# Antibody variants against an archaeal DUF5615 domain-containing protein

The target, a DUF5615 domain-containing protein from Archaea: MRPLYCDESIWIPVADGLRRRGWTIHTTRGESMLGAPDREQLAFAVDNDWVLVTFDDDFLSLVESEQLEHSGIIYVRQAGRDIGDVVKAVDAHLETRSPDDRDIAYC

The starting antibody Fv, numbered sequentially along each chain: VH: EVQLVQSGAEVKKPGASVKVSCKASGYTFTNSVMHWVRQAPGQGLEWIGGIFTVDDETKYRRKFQGRVTMTADTSTSTVYMELSSLRSEDTAVYYCTRSFPESFTGAFDYWGQGTLVTVSS VL: DVQVTQSPSSLSASVGDRVTITCRSSQSLDDGDGYNYLSWYLHKPGKAPQLLIYGASYRASGVPDRFSGSGSGTDFTLTISSLQPEDFATYYCLQSYEIPATFGQGTKVEIK

The predicted pose of the binder on its target:
Amino acid sequence: MRPLYCDESIWIPVADGLRRRGWTIHTTRGESMLGAPDREQLAFAVDNDWVLVTFDDDFLSLVESEQLEHSGIIYVRQAGRDIGDVVKAVDAHLETRSPDDRDIAYC
Amino acid sequence: EVQLVQSGAEVKKPGASVKVSCKASGYTFTNSVMHWVRQAPGQGLEWIGGIFTVDDETKYRRKFQGRVTMTADTSTSTVYMELSSLRSEDTAVYYCTRSFPESFTGAFDYWGQGTLVTVSS
Amino acid sequence: DVQVTQSPSSLSASVGDRVTITCRSSQSLDDGDGYNYLSWYLHKPGKAPQLLIYGASYRASGVPDRFSGSGSGTDFTLTISSLQPEDFATYYCLQSYEIPATFGQGTKVEIK
């Protein structure tokens, strides 16, 4: 599985929970990218060949409107979910995701 | 910036009802949970209940079940709490507060300014 | 219902002191994956409560690093490493593991 890159919308405990489940997780804080515009965050993920994880559908709108290249995006719905629900949803997707999958997934 | 702005102070007689509003701004209201917490004079904080604004699912503390109704109006981004059959023991400052995460099991990251409800004969 | 009990009920301290407050839950607040449904709040008269710590140890946005949380399962601690004048307040823990959410009884931190 390629590493995940969680943007600043992803709750810190979610990233920690995914690491505890054995996934390789990078974050905007850990990469010194806090405050960077969404376009720069996306480009950073592409440059590293990382899969972007976000709660923010603005990334999807940006990709569509500007036809931007990406290395895979996992869009996570957060409504009605606590920390554990989000961790489980992403973990379940990753357990079945192909290492080379570069598509947008909805969790 | 997230803001929760509540309606003003109320004075009520025993047996009446009160409806407190909480207007939210600065975040996506429709996928959120709003809680209500009160503090009576000299007492600690007490959770009353909460509402999920997507579908108006509510959860109430048992002692308020049957006396409290929470509603949401997505067109105005406003949550209401109505408490009926008021007693003097219901005198308190009532707060609305947003759940983080957006679930009933979240912490309370932003709070309204509070609404004093006074129940006296 | 889950009960949470704070200790002490009150304390007196001076600016610069290290302060610790404990919260004990009647049952584990761990979600099975290491996340604990325990949060800490600061409350001053005439003001709304303010979230300090969520998930037992995660500092809320804008909260100074002198505030830290620790613990897991049933035993939790809030630490203020160097008490400041604005920190004299009442502190509450909250369990939100199950409904109804329940607060501790509060710990009043007073100037010595």

Every structure and outcome here is a computed prediction, and none rests on a binding measurement.

## Round 1

What does heavy-chain N31->W/F100->L do to the starting design, the first reference? N31 rests against target A79, and F100 against target W11.

The variant underperforms badly in silico. No binding arrangement is predicted with confidence, so contacts cannot show which change is responsible.

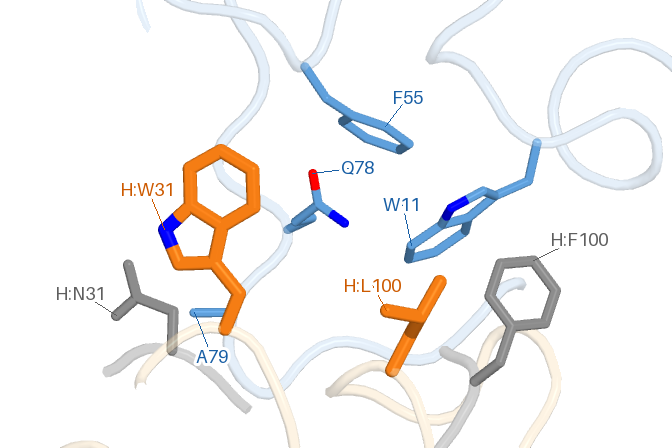
Heavy-chain N31->W/F100->L overlaid on the reference pose, with old side chains gray, new ones orange, and target W11, F55, Q78 and A79 blue. Throughout, dashed lines are the polar contacts of just the one model drawn; only those that persist from model to model count as bonds in the text.

## Round 2

How does heavy-chain V54->L/light-chain D33->Y fare? V54 has no steady target contact, while D33 forms a salt bridge with target R21 and a backbone hydrogen bond with target R20.

It outperforms the start in silico and becomes the reference. L54 still lacks a steady contact, whereas Y33 lies against target R21, V87 and K88. Covering valine and the hydrocarbon stems of arginine and lysine may be worth more than an exposed salt bridge, though neither change is tested alone.

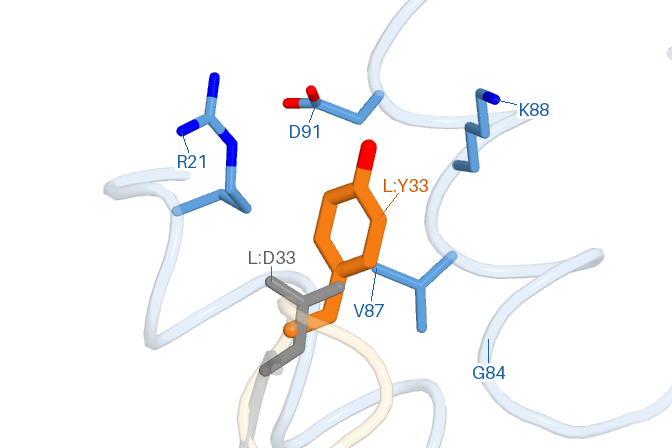
Light-chain D33->Y beside target R21, V87 and K88.

## Round 3

What happens with light-chain Y33->D/Y35->D? Y33 covers target R21, V87 and K88, and Y35 meets target P13 and I83.

By the score, the pair is far inferior to the reference, and its placement is uncertain. Proline and isoleucine offer a carboxylate no partner, which may account for part of the loss.

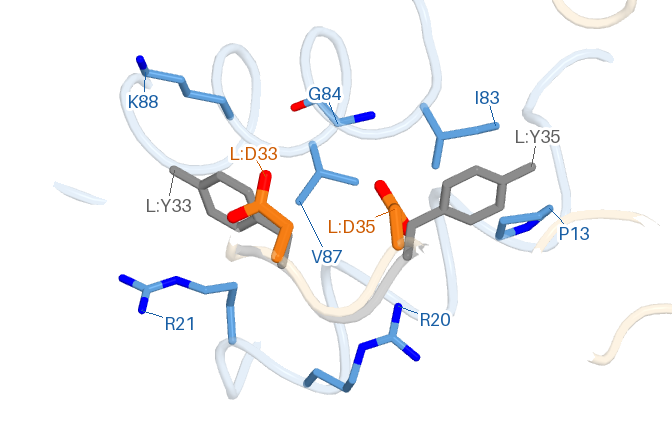
Light-chain Y33->D/Y35->D overlaid on the reference pose near target P13, R21, I83 and V87.

## Round 4

What follows from heavy-chain E102->N/light-chain Y58->I? E102 hydrogen-bonds to target Q78 and, backbone to backbone, to target G80. Y58 contacts target I12 and P13 and hydrogen-bonds to target D16.

The design underperforms heavily in silico, with no reliable model of the complex. Asparagine may be too short to reach Q78, and isoleucine cannot donate a side-chain hydrogen bond to D16.

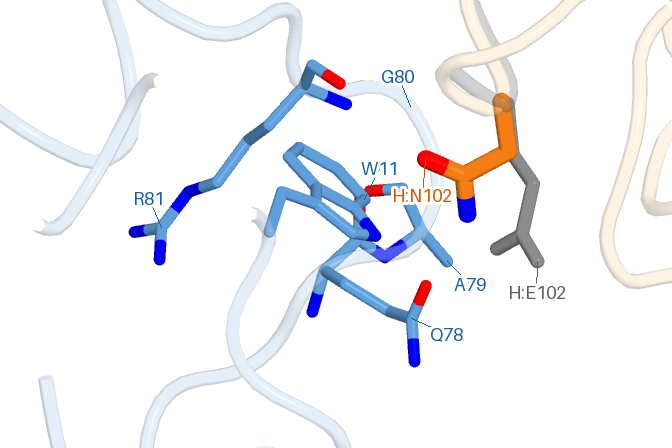
Heavy-chain E102->N with target Q78, G80 and R81.

## Round 5

How do the larger side chains of heavy-chain S103->Y/light-chain Y33->W compare? S103 sits against target R81 and D82, and Y33 against target R21, V87 and K88.

They prove much inferior by the score. The new contacts are unresolved, but crowding is plausible, particularly where a small serine adjoins the target loop.

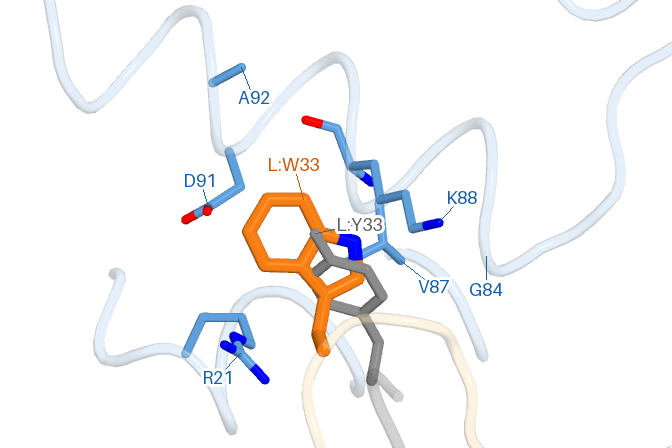
Light-chain Y33->W near target R21, V87 and K88.

## Round 6

What comes of heavy-chain F100->W/light-chain D31->Y? F100 leans on target W11, while D31 only grazes target G84.

In silico, this variant underperforms by a wide margin and has no dependable pose. Either larger side chain might need more room than the interface allows.

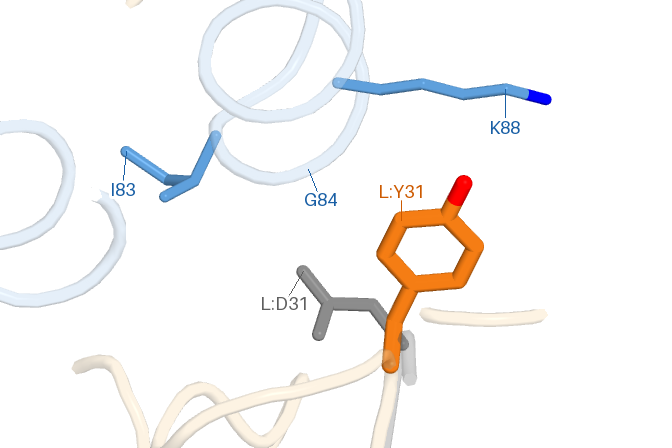
Light-chain D31->Y superimposed on the reference pose beside target I83, G84 and K88.

## Round 7

Where does light-chain G34->Y/Y58->E rank? G34 brushes target R20, and Y58 engages target I12, P13 and D16.

It is far inferior by the score, and the binding geometry is unclear. Glutamate would bring a negative charge close to D16, possibly turning a hydrogen bond into repulsion.

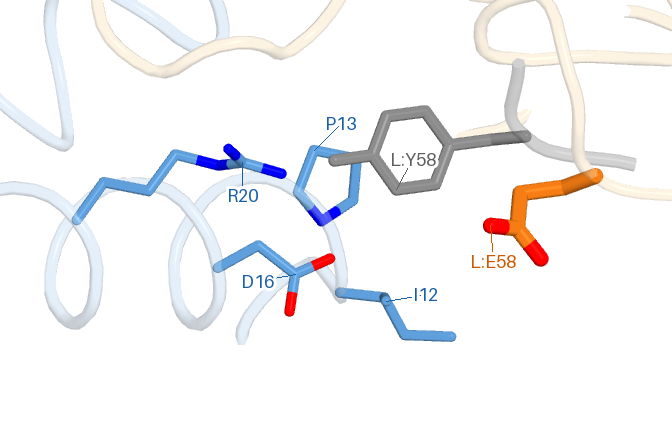
Light-chain Y58->E with target I12, P13 and D16.

## Round 8

What if leucine replaces two rings, in heavy-chain F100->L/light-chain Y35->L? F100 touches target W11, and Y35 touches target P13 and I83.

The result greatly underperforms the reference in silico and cannot be placed with confidence. Leucine is hydrophobic too, so the reach or flat face of a ring probably matters at one or both sites.

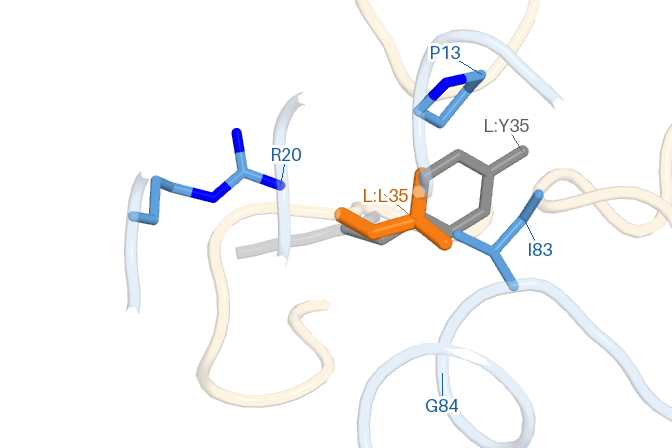
Light-chain Y35->L laid over the reference pose near target P13 and I83.

## Round 9

What is the effect of light-chain Y35->V/Y58->F? Both tyrosines contact target P13, with Y35 also reaching target I83 and Y58 reaching target I12 and D16.

The score marks this pair as much inferior, and no trustworthy complex emerges. Phenylalanine lacks the hydroxyl that bonds to D16, and valine is much shorter than tyrosine. Either loss could be responsible.

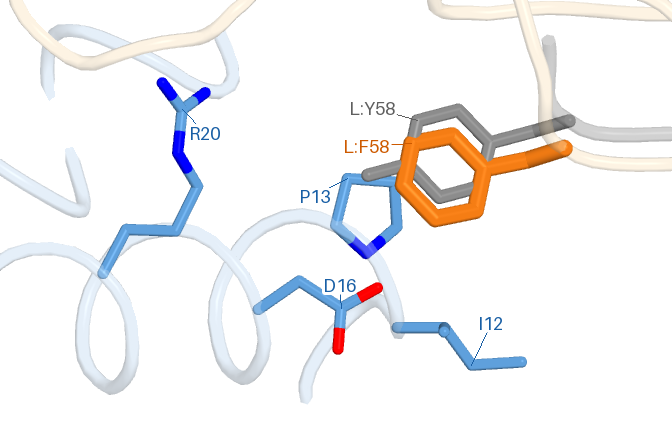
Light-chain Y58->F beside target I12, P13 and D16.

## Round 10

How does the design respond to light-chain G34->Q/Y54->E? G34 makes marginal contact with target R20, and the framework residue Y54 rests on target P13.

It underperforms sharply in silico, leaving its contacts undetermined. Aromatic faces pair well with proline rings, and glutamate is probably a poor substitute.

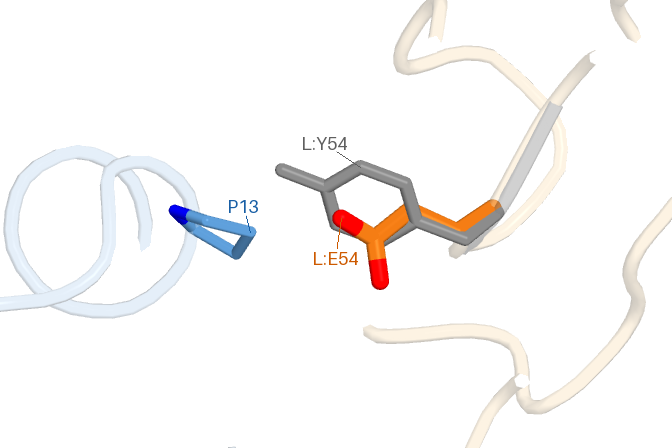
Light-chain Y54->E overlaid on the reference pose at target P13.

## Round 11

What does heavy-chain N31->Y/light-chain Y58->L bring? N31 adjoins target A79, while Y58 spans target I12, P13 and D16.

The variant is far inferior by the score and lacks a convincing pose. Leucine cannot keep the bond to D16, and tyrosine may be too bulky beside A79.

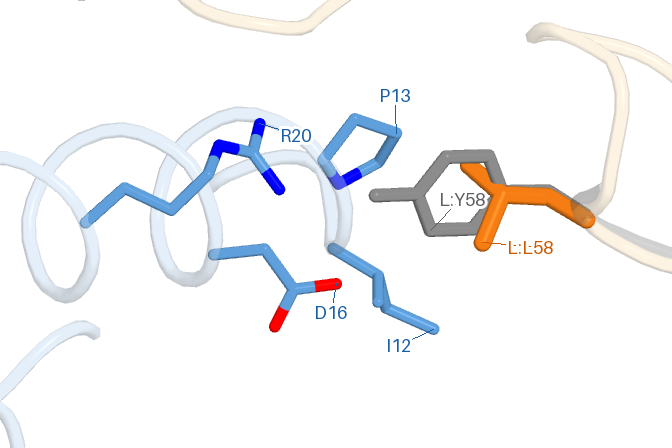
Light-chain Y58->L set on the reference pose with target I12, P13 and D16.

## Round 12

How do two aspartates, heavy-chain N31->D/light-chain Y33->D, perform? N31 contacts target A79, and Y33 contacts target R21, V87 and K88.

Together they underperform severely in silico, with no secure placement. The start has a defined pose with light-chain D33, so the new heavy-chain charge may add to the cost of removing the ring.

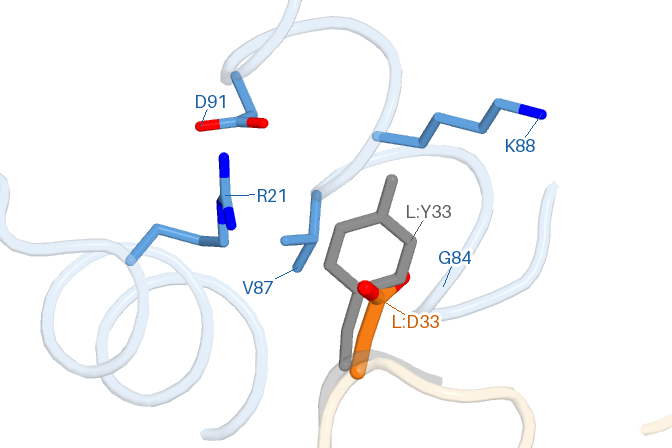
Light-chain Y33->D superimposed on the reference pose near target R21, V87 and K88.

## Round 13

What results from light-chain Y54->R/Y58->D? Both old rings lie against target P13, and Y58 also meets target I12 and D16.

By the score, the charged pair is greatly inferior. Its interface cannot be modelled reliably, but stripping aromatic cover from the nonpolar I12 and P13 is a likely cause.

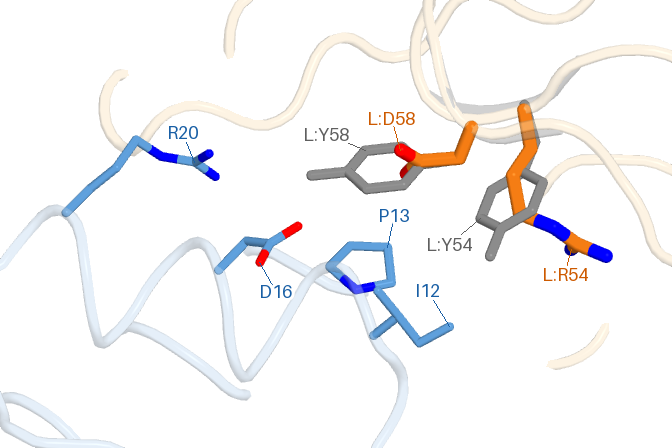
Light-chain Y54->R/Y58->D laid over the reference pose beside target I12, P13 and D16.

## Round 14

What about two arginines, light-chain G34->R/Y54->R? G34 scarcely reaches target R20, and Y54 sits on target P13.

This design underperforms by a large margin in silico, and its orientation is uncertain. R34 could be repelled by target R20, while R54 gives up the ring against the proline.

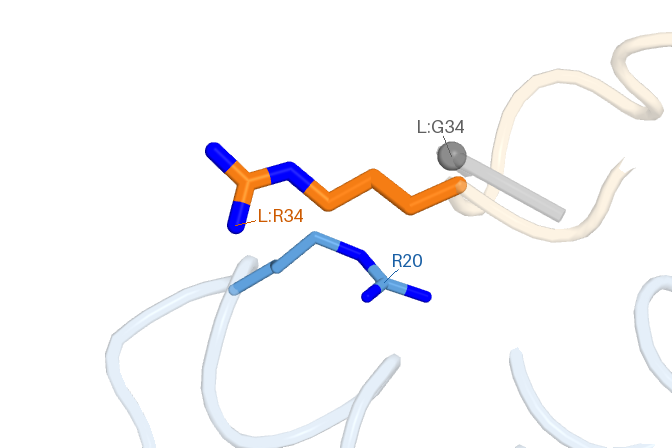
Light-chain G34->R overlaid on the reference pose next to target R20.

## Round 15

How does heavy-chain F52->L/light-chain G34->F compare? F52 lies on target A79 and G80, while G34 just skims target R20.

It is superior by the score and becomes the reference. F34 now rests against target R20 and R21, and L52 has no steady contact. Heavy-chain S103 also loses target R81, and light-chain Y33 loses target R21. Aromatic rings associate well with arginine, so the new packing plausibly outweighs these losses, although the changes are not separated.

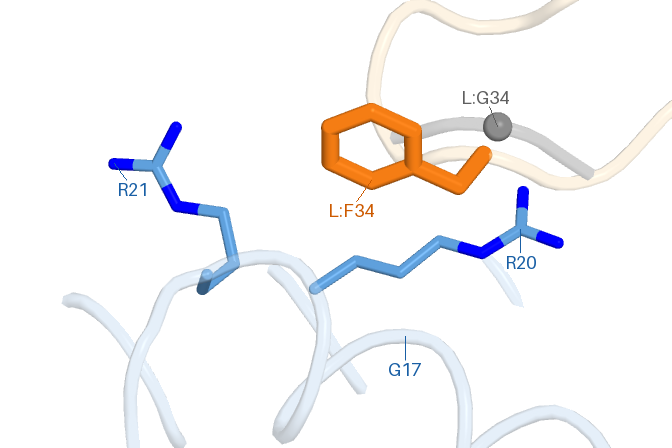
Light-chain G34->F with target G17, R20 and R21.

## Round 16

What does light-chain Y35->W/Y54->Q do? Both tyrosines touch target P13, and Y35 also contacts target I83.

The variant strongly underperforms the new reference in silico and yields no credible pose. Tryptophan may fit poorly between P13 and I83, and glutamine offers the proline no ring.

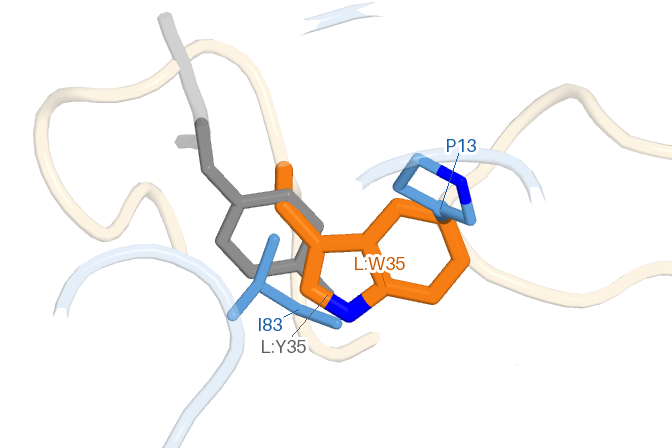
Light-chain Y35->W beside target P13 and I83.

## Round 17

Where does heavy-chain F100->Y/light-chain D31->E land? F100 meets target W11, and D31 lightly touches target G84.

It is far inferior by the score, despite adding only a hydroxyl and a methylene group. One site may be tightly constrained, but there are no reliable contacts to explain the drop.

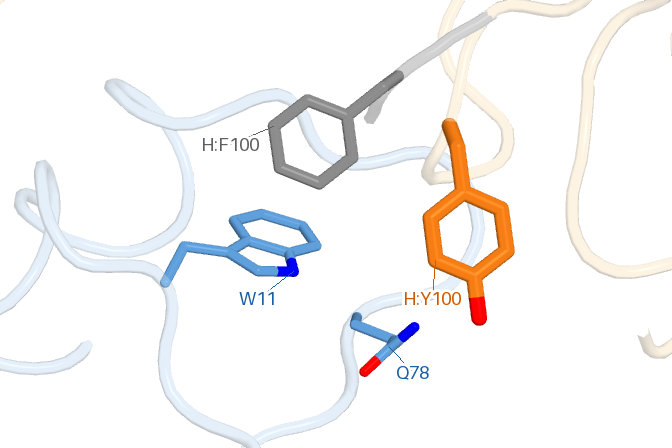
Heavy-chain F100->Y set on the reference pose near target W11 and Q78.

## Round 18

What happens with heavy-chain L52->F/light-chain Y37->S? L52 has no consistent target partner, while Y37 contacts target D82 and hydrogen-bonds to the backbone of target G84.

The pair outperforms the reference in silico and replaces it. F52 regains target A79 and G80, and S37 hardly reaches D82. Restored packing may supply the gain. The smaller serine might also make room for light-chain D31, which now hydrogen-bonds to the G84 backbone, but neither change is isolated.

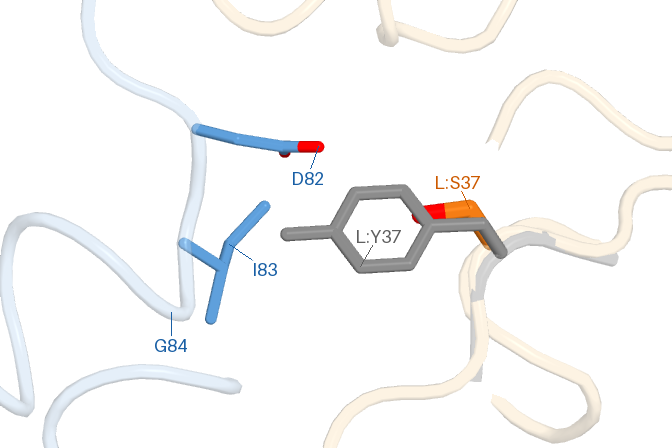
Light-chain Y37->S with target D82, I83 and G84.

## What does this target want from a binder?

The round 18 design is the best overall, far superior to the start by the score, and has a confidently predicted interface. It carries heavy-chain V54->L and light-chain D33->Y/G34->F/Y37->S.

Its sequence: VH: EVQLVQSGAEVKKPGASVKVSCKASGYTFTNSVMHWVRQAPGQGLEWIGGIFTLDDETKYRRKFQGRVTMTADTSTSTVYMELSSLRSEDTAVYYCTRSFPESFTGAFDYWGQGTLVTVSS VL: DVQVTQSPSSLSASVGDRVTITCRSSQSLDDGYFYNSLSWYLHKPGKAPQLLIYGASYRASGVPDRFSGSGSGTDFTLTISSLQPEDFATYYCLQSYEIPATFGQGTKVEIK

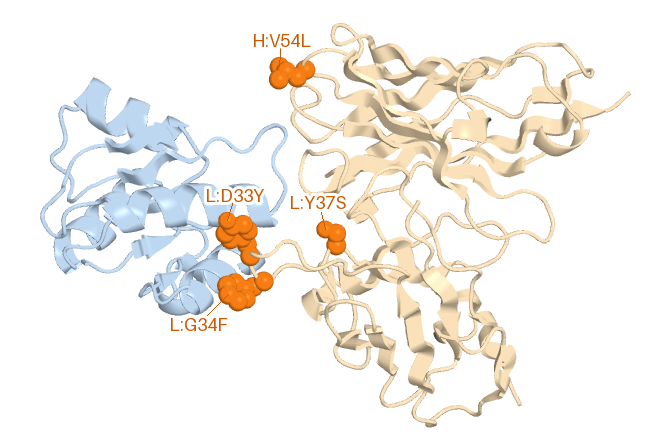
The whole final complex, with the target pale blue, the binder pale orange and side chains that differ from the start as orange spheres.

The predictions favor aromatic cover over the target's helices. Light-chain Y35, Y54 and Y58 gather around target P13, with Y58 also hydrogen-bonding to target D16. Light-chain Y33 covers target V87 and K88, and light-chain F34 lies against target R20 and R21.

Along the target's loops, the models favor phenylalanine and compact or polar side chains. Heavy-chain F100 and P101 meet target W11, and heavy-chain N31, F52 and S103 line target A79 to R81. Heavy-chain E102 hydrogen-bonds to target Q78 and G80, and heavy-chain T105 to target D82.

The predictions disfavor replacing the tyrosines around target P13, altering heavy-chain F100, or adding bulk at heavy-chain N31 and S103 or light-chain D31. Even closely related side chains appear in variants with large computed losses. Because every round pairs two changes, each preference at a single position remains an inference.